Q: The target is the bacterial large ribosomal subunit protein uL10: MPSERKIQQLKRLKQFLEENKGIIFTDHTGTSVDELTRFRKELAKADASFHIIKNNLLKLAWKEVKNEEIDETLLVGPTSALFTGNDISTGARILKKYIKEMQKPVPKVIYFDRSFYPDDKLDFFSSLPTENELHAQLVGRLQSPISGLVFALSGVMRNLVSVINQIKEEKQ

The starting minibinder is: SVEEILEEIAEIDPEAAQAAKEIYEEYKARILAAGEDKELQESILSEYVSALMRALYEFLRRESQ

Modelled complex:
Amino acid sequence: MPSERKIQQLKRLKQFLEENKGIIFTDHTGTSVDELTRFRKELAKADASFHIIKNNLLKLAWKEVKNEEIDETLLVGPTSALFTGNDISTGARILKKYIKEMQKPVPKVIYFDRSFYPDDKLDFFSSLPTENELHAQLVGRLQSPISGLVFALSGVMRNLVSVINQIKEEKQ
Amino acid sequence: SVEEILEEIAEIDPEAAQAAKEIYEEYKARILAAGEDKELQESILSEYVSALMRALYEFLRRESQ
């Protein structure tokens, strides 16, 4: 029989899987307790979280929430998950910072919007503007005449084209 | 101009350009219809940003195959 603690851990993990569009799976091996504490604290400021997860529990929770089997290659070695909420880019930026400084935690795979991406897409996700950043640019125009507001719509498109061009230049 | 932006996208990914065009024209029409209702304008802008970001993510999915 599963312990009451395991039942509660499963419930919390399932809730995280349901509530978060983006998840960055990592291997935290070699990351000190002090480093993980600092990492978690910085993620919490960005409405993100970081959890060490037992592979068997992840397998069970994934099947129950997503109605599919998780890729078994994720289940080799220690697994931890960065839950990014609705804004993957802020979590990706924080992880990239820690990888640059300490080379840990090591990203394994990125899950976003029902798709898996290889870990080399971390740079792309870290470079995206957030929806809040773009919304703030447009809200700053609410006092403009309506024609100025319509013009500002194209400014947001131009920003995203710049990101697309940057990705294409970096690719291949 | 919007036409120039859409041409740049189309050179990279015509599906992304078509999606961006449809989103821009829908939300431009909704902004014009909102008049001076600032709460409605803000809601429409929030939806516009979300729609554009979804289109960007679809582009990424096609590129990563």

A: Everything said here about structures and binding comes from computational prediction, not measurement.

Q: In helix 3, the binder's Leu52 rests against the target's Val156, Met157 and Leu160. Is Leu52Tyr predicted to bind worse?

A: Yes, worse, so the starting design remains the parent. Tyrosine meets the same residues, but may be too bulky for this hydrophobic patch. The binder's Ser50 also loses its hydrogen bond to the target's Glu131.

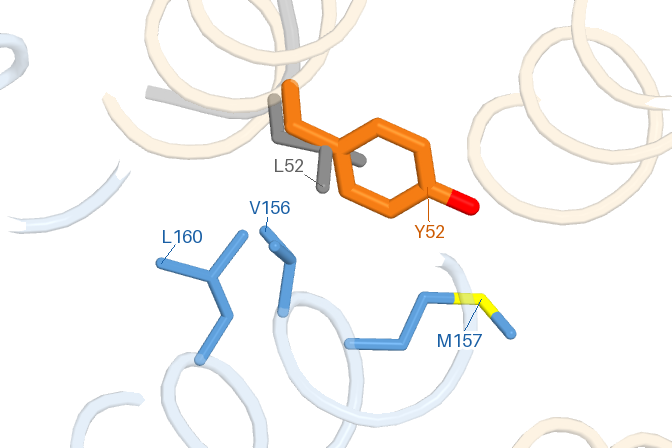
Leu52Tyr beside Val156, Met157 and Leu160, with the old side chain gray, the new one orange and target residues blue. Each close-up shows one of several predicted models, with close polar atoms joined by dashes; the discussion ignores those that don't recur across predictions.

Q: Is Leu52His, at the same spot, a better binder than the parent?

A: No, they are predicted to be on par, and leucine stays. Histidine keeps leucine's partners, perhaps because its ring is smaller than tyrosine's and can remain uncharged.

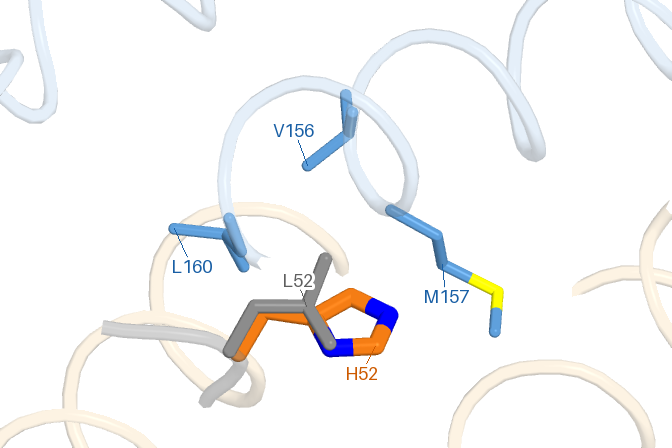
Leu52His with the target's Val156, Met157 and Leu160.

Q: Near the end of helix 3, the binder's Ser64 touches the target's Tyr117. What would you expect from Ser64Ile?

A: Expect roughly unchanged binding, so it is not kept. Isoleucine also reaches the target's Lys121, apparently too small a gain to matter.

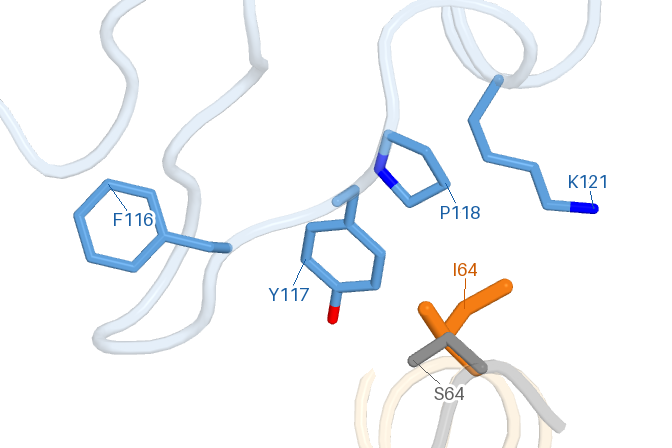
Ser64Ile with the target's Phe116, Tyr117, Pro118 and Lys121.

Q: Back at the binder's Leu52, against the target's Val156, Met157 and Leu160, how does Leu52Lys affect the thermodynamic favourability of binding?

A: It is predicted to fall sharply, and the change is dropped. No reliable bound arrangement emerges. Burying a charge among nonpolar side chains is the likely problem.

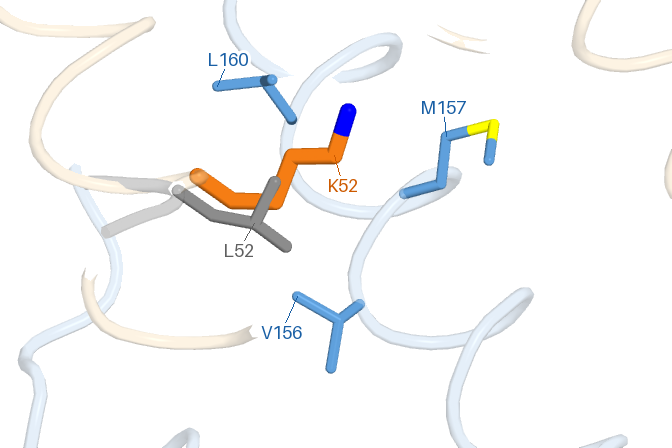
Leu52Lys with the target's Val156, Met157 and Leu160.

Q: In helix 2, the binder's Tyr27 only grazes the target's Leu153. Is Tyr27Phe going to bind worse?

A: No, about equally in the model, and tyrosine stays. Phenylalanine is just as peripheral, so the hydroxyl seems to contribute little.

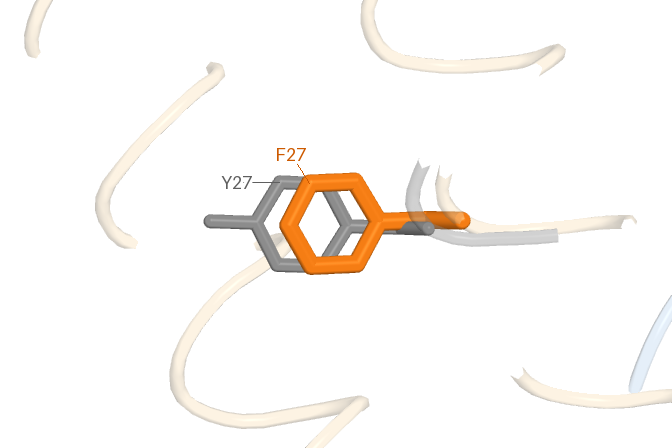
Tyr27Phe, with no target residue near enough to be drawn.

Q: The binder's Ser50, in helix 3, hydrogen-bonds to the target's Glu131. Does Ser50Lys make a better binder?

A: No, it is predicted to match the parent, which stands. Despite its opposite charge, lysine merely brushes Glu131. The hydrogen bond appears dispensable, so its loss probably doesn't explain the Leu52Tyr result.

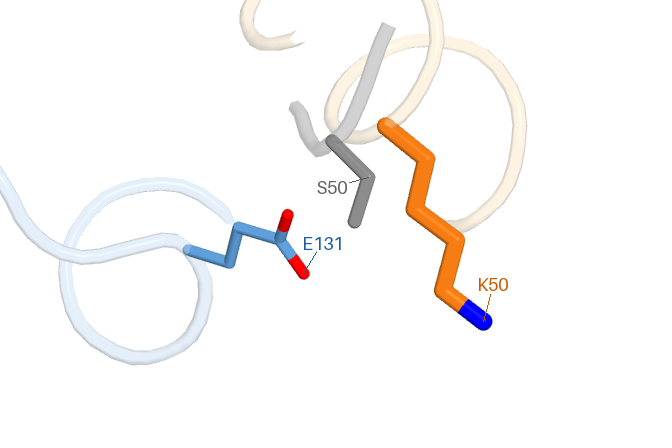
Ser50Lys with the target's Glu131.

Q: What would you expect if the binder's Ser64, next to the target's Tyr117, underwent the change Ser64Trp?

A: Probably stronger binding, and this candidate becomes the parent. Tryptophan lies against the target's Tyr117, Lys121, Phe124 and Ile167. Its broad ring seems to cover hydrophobic surface beyond the reach of serine or isoleucine.

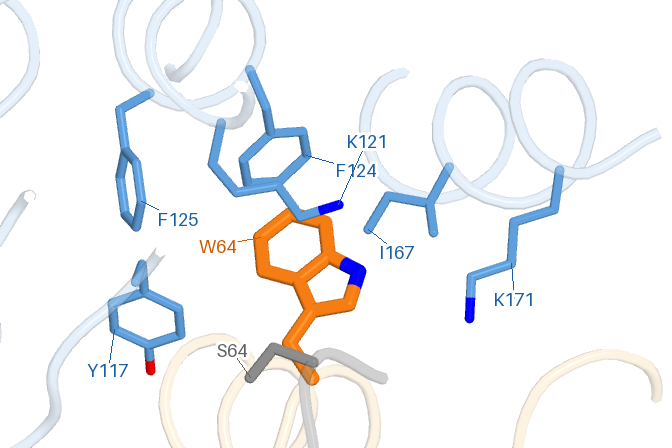
Ser64Trp with the target's Tyr117, Lys121, Phe124, Phe125, Ile167 and Lys171.

Q: The binder's Met53, in helix 3, contacts the target's Glu131, Leu134 and Leu160. What does Met53Ser do to the favourability of binding?

A: The prediction has it going down, so methionine stays. Serine retains only Glu131. Neighbouring contacts shift, but evidently don't replace the long nonpolar side chain.

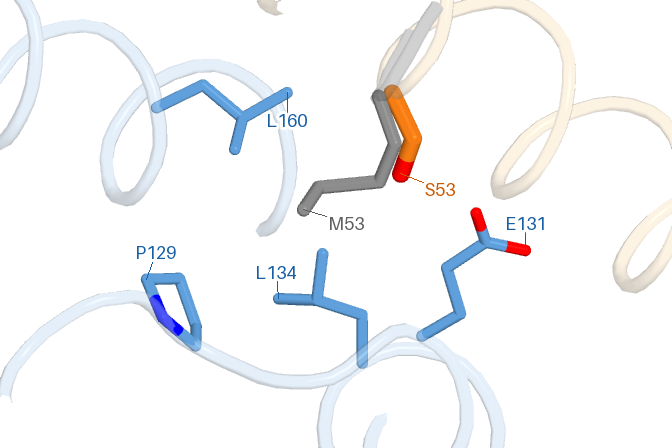
Met53Ser with the target's Pro129, Glu131, Leu134 and Leu160.

Q: At the start of helix 1, the binder's Val2 lightly touches the target's Ser154 and Met157 in this parent. Will Val2Asp bind worse?

A: No, computed binding is about equal, and the parent is unchanged. Aspartate just skims Ser154. This edge is probably exposed enough to tolerate a charge.

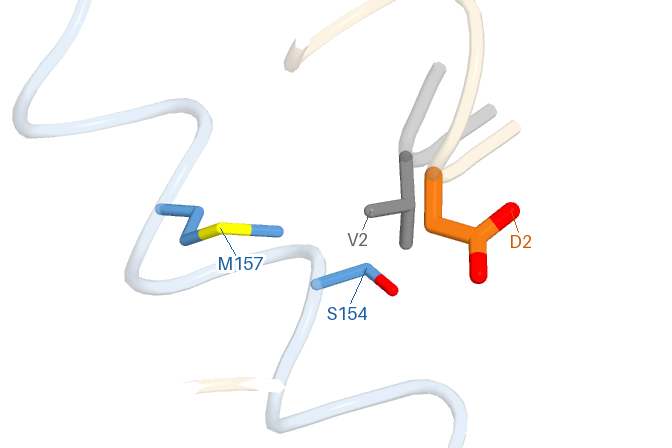
Val2Asp with the target's Ser154 and Met157.

Q: One turn along, the binder's Ile5 sits against the target's Ser154, Met157 and Arg158. Is Ile5Ser a better binder?

A: No, it is predicted to be far poorer and is discarded. Serine makes only faint contact with the target's Met157, Arg158 and Val161. Isoleucine's bulk likely anchors helix 1.

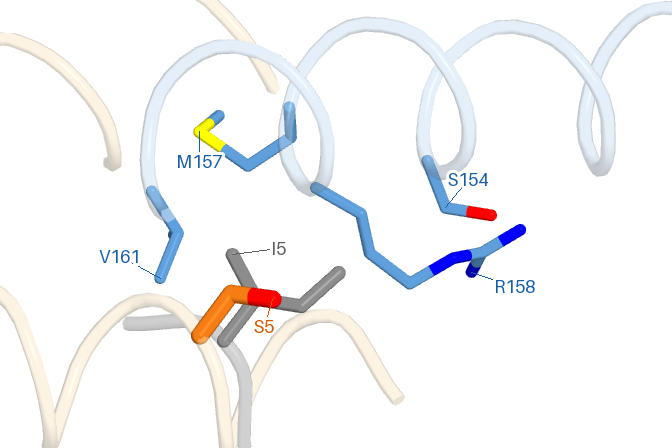
Ile5Ser with the target's Ser154, Met157, Arg158 and Val161.

Q: The binder's Ala16, in helix 2, has no steady partner. In helix 3, its Ser46 grazes the target's His135, while its Glu63 touches the target's Ile167 and forms a salt bridge with Lys171. What would you expect from Ala16Leu, Ser46Lys and Glu63Met together?

A: Expect stronger binding, and all three pass into the new parent. Leucine reaches the target's Ile164, lysine settles against His135, and methionine lies along Lys171. Added packing may outweigh the lost salt bridge, though no single change can take the credit.

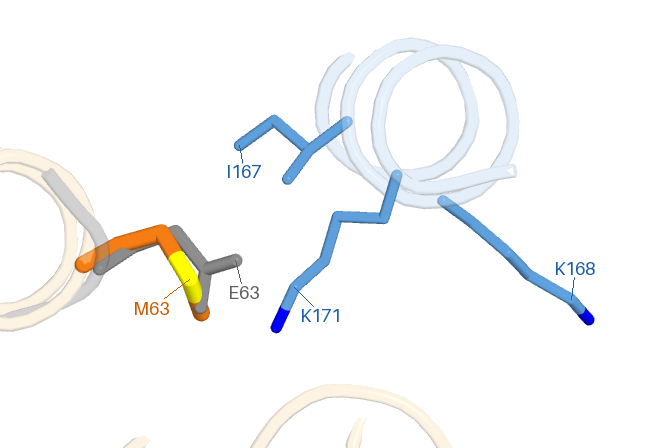
Glu63Met with the target's Ile167, Lys168 and Lys171.

Q: In helix 2, the binder's Tyr27 skims the target's Leu153, and its Ile31 meets Ile146 and Leu149. Its Tyr48, in helix 3, contacts the target's Leu138, Leu153 and Val156 and hydrogen-bonds to the Leu153 backbone. How do Tyr27Leu, Ile31Phe and Tyr48Gly affect favourability?

A: Predicted favourability drops steeply, and none is kept. The model cannot place the binder with confidence. Glycine removes a well-packed ring and tends to weaken helices, making it a suspect, but the other changes may contribute.

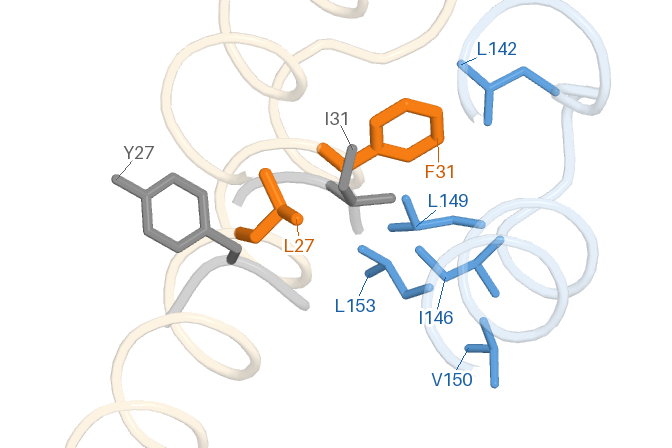
Ile31Phe and Tyr27Leu with the target's Leu142, Ile146, Leu149, Val150 and Leu153.

Q: The binder's Val49, in helix 3, touches the target's Glu131 and Leu134. Its Trp64 covers Tyr117, Lys121, Phe124 and Ile167, and its terminal Gln65 meets the target's Ser115 and hydrogen-bonds to the Phe116 backbone. Will a candidate with Val49Lys, Trp64Glu and Gln65Ser bind worse?

A: Yes, far worse by prediction, so the parent stands. No dependable complex emerges. Charges replacing nonpolar contacts are a plausible cause, though the effects can't be separated.

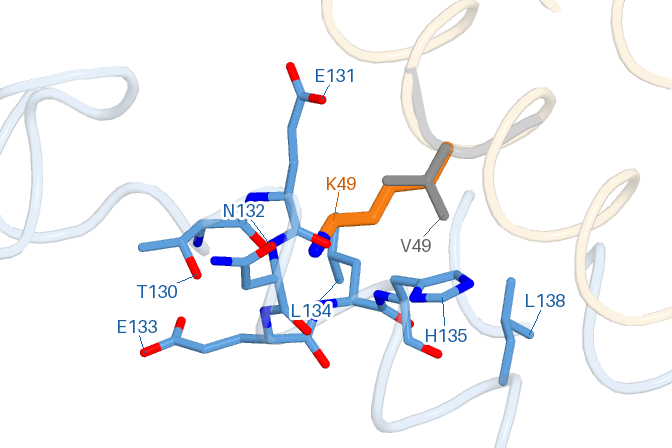
Val49Lys, laid onto the parent's pose, with the target's Thr130 through His135 and Leu138.

Q: The binder's Glu8, in helix 1, touches the target's Val161. Its Ile31 meets Ile146 and Leu149, and its Glu42, in helix 3, meets Val139 and Leu142. Do Glu8Ala, Ile31Pro and Glu42Ile give a better binder?

A: No, a much poorer one is predicted, and all are dropped. Alanine and proline scarcely reach the old partners, while isoleucine keeps them and adds a backbone hydrogen bond to the target's His135. Proline may disrupt helix 2, but its effect isn't isolated.

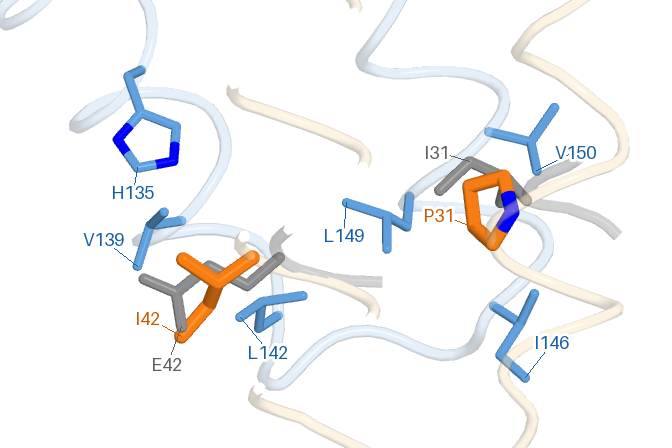
Glu42Ile and Ile31Pro with the target's His135, Val139, Leu142, Ile146, Leu149 and Val150.

Q: The binder's Leu60, in helix 3, nestles against the target's Tyr117, Phe124 and Phe125. What would you expect from Leu60Met?

A: Stronger binding is expected, making this candidate the parent. Methionine keeps those partners and adds the target's Phe112 and Ile167. Its longer, flexible chain probably fits this aromatic cluster more closely.

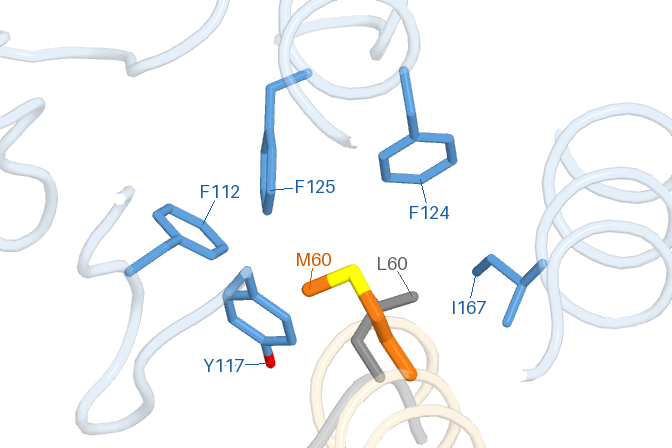
Leu60Met with the target's Phe112, Tyr117, Phe124, Phe125 and Ile167.

Q: The binder's Trp64 now spans the target's Tyr117, Lys121, Phe124, Ile167, Glu170 and Lys171, and hydrogen-bonds to the Ile167 backbone. How does Trp64Gln affect favourability?

A: It goes down in the model, so tryptophan stays. Glutamine touches Tyr117 and hydrogen-bonds to the target's Phe116 backbone, apparently a poor exchange for the ring's wide coverage.

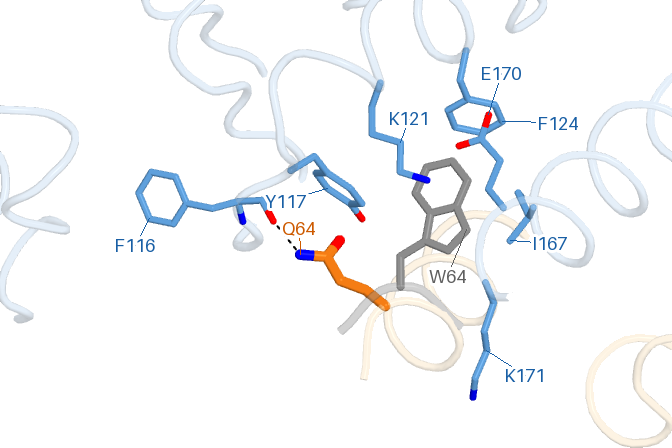
Trp64Gln with the target's Phe116, Tyr117, Lys121, Phe124, Ile167, Glu170 and Lys171.

Q: With the binder's Met60 in the aromatic cluster, its Met63 on the target's Ile167 and Lys171, and its Trp64 spanning both areas, will Met60Leu, Met63Gln and Trp64Ser together bind worse?

A: Yes, weaker binding is predicted, and the parent stands. Leucine contacts only the target's Phe124 and serine only Tyr117, while glutamine hydrogen-bonds to Lys171. The combined loss of packing is the likely reason.

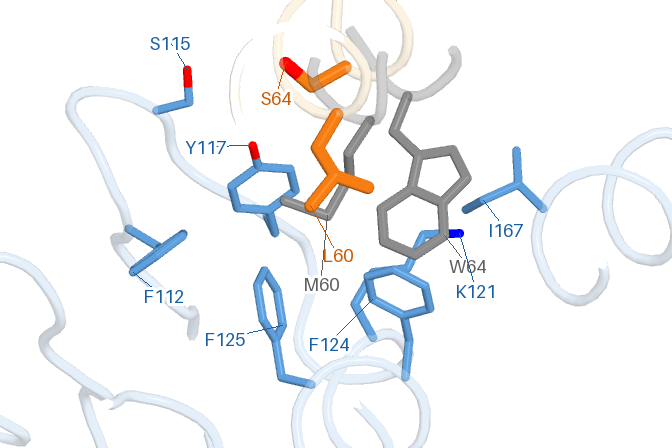
Trp64Ser and Met60Leu with the target's Phe112, Ser115, Tyr117, Lys121, Phe124, Phe125 and Ile167.

Q: The binder's Phe59, in helix 3, leans on the target's Ile164 and Ile167. Is Phe59Tyr a better binder?

A: No, they are predicted to be level, and phenylalanine stays. Tyrosine keeps both contacts and hydrogen-bonds to the Ile164 backbone, which may only repay the cost of taking its hydroxyl out of water.

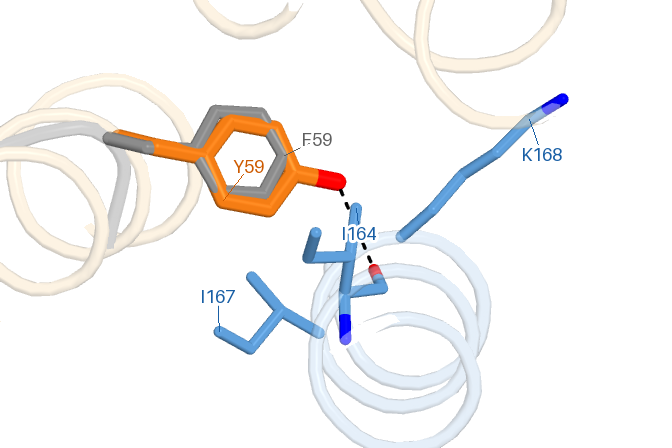
Phe59Tyr with the target's Ile164, Ile167 and Lys168.

Q: Which design is best overall?

A: The one carrying Ala16Leu, Ser46Lys, Leu60Met, Glu63Met and Ser64Trp. It has a confidently modelled interface and is predicted to bind far better than the start.

Its sequence is: SVEEILEEIAEIDPELAQAAKEIYEEYKARILAAGEDKELQESILKEYVSALMRALYEFMRRMWQ

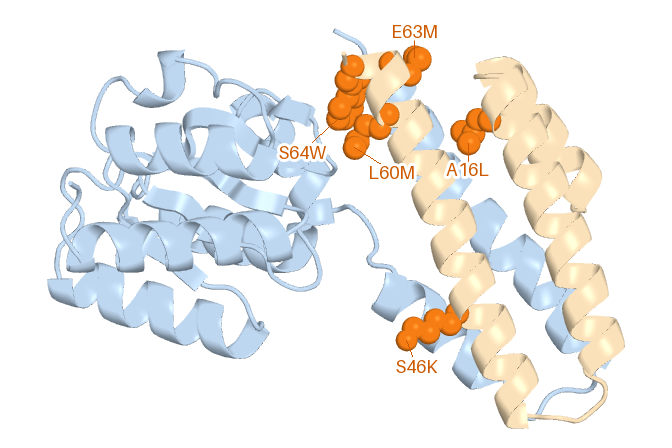
The whole final complex, with the target pale blue, the binder pale orange and side chains that differ from the start as orange spheres.

Q: What does this target want from a binder?

A: The predictions favor broad nonpolar packing, mostly from helix 3. They prefer methionine at binder position 60, among the target's Phe112, Tyr117, Phe124 and Phe125, and tryptophan at 64, reaching from Tyr117 to Ile167. Position 52 suits a medium, uncharged side chain against the target's Val156, Met157 and Leu160. Position 53 favors a long nonpolar one near Leu134, and position 5 a bulky hydrophobe against Met157.

The binder's Ile31, Tyr48 and Val49 look worth preserving, and its Leu16, Lys46 and Met63 look helpful, though all were changed only in groups. Binder positions 2, 27, 50 and 59 tolerate the changes tried, and an extra hydrogen bond need not improve predicted binding.

The predictions disfavor lysine or tyrosine at 52, serine at 5 or 53, and glutamine in place of Trp64. Less certainly, they argue against glycine or proline within the contacting helices.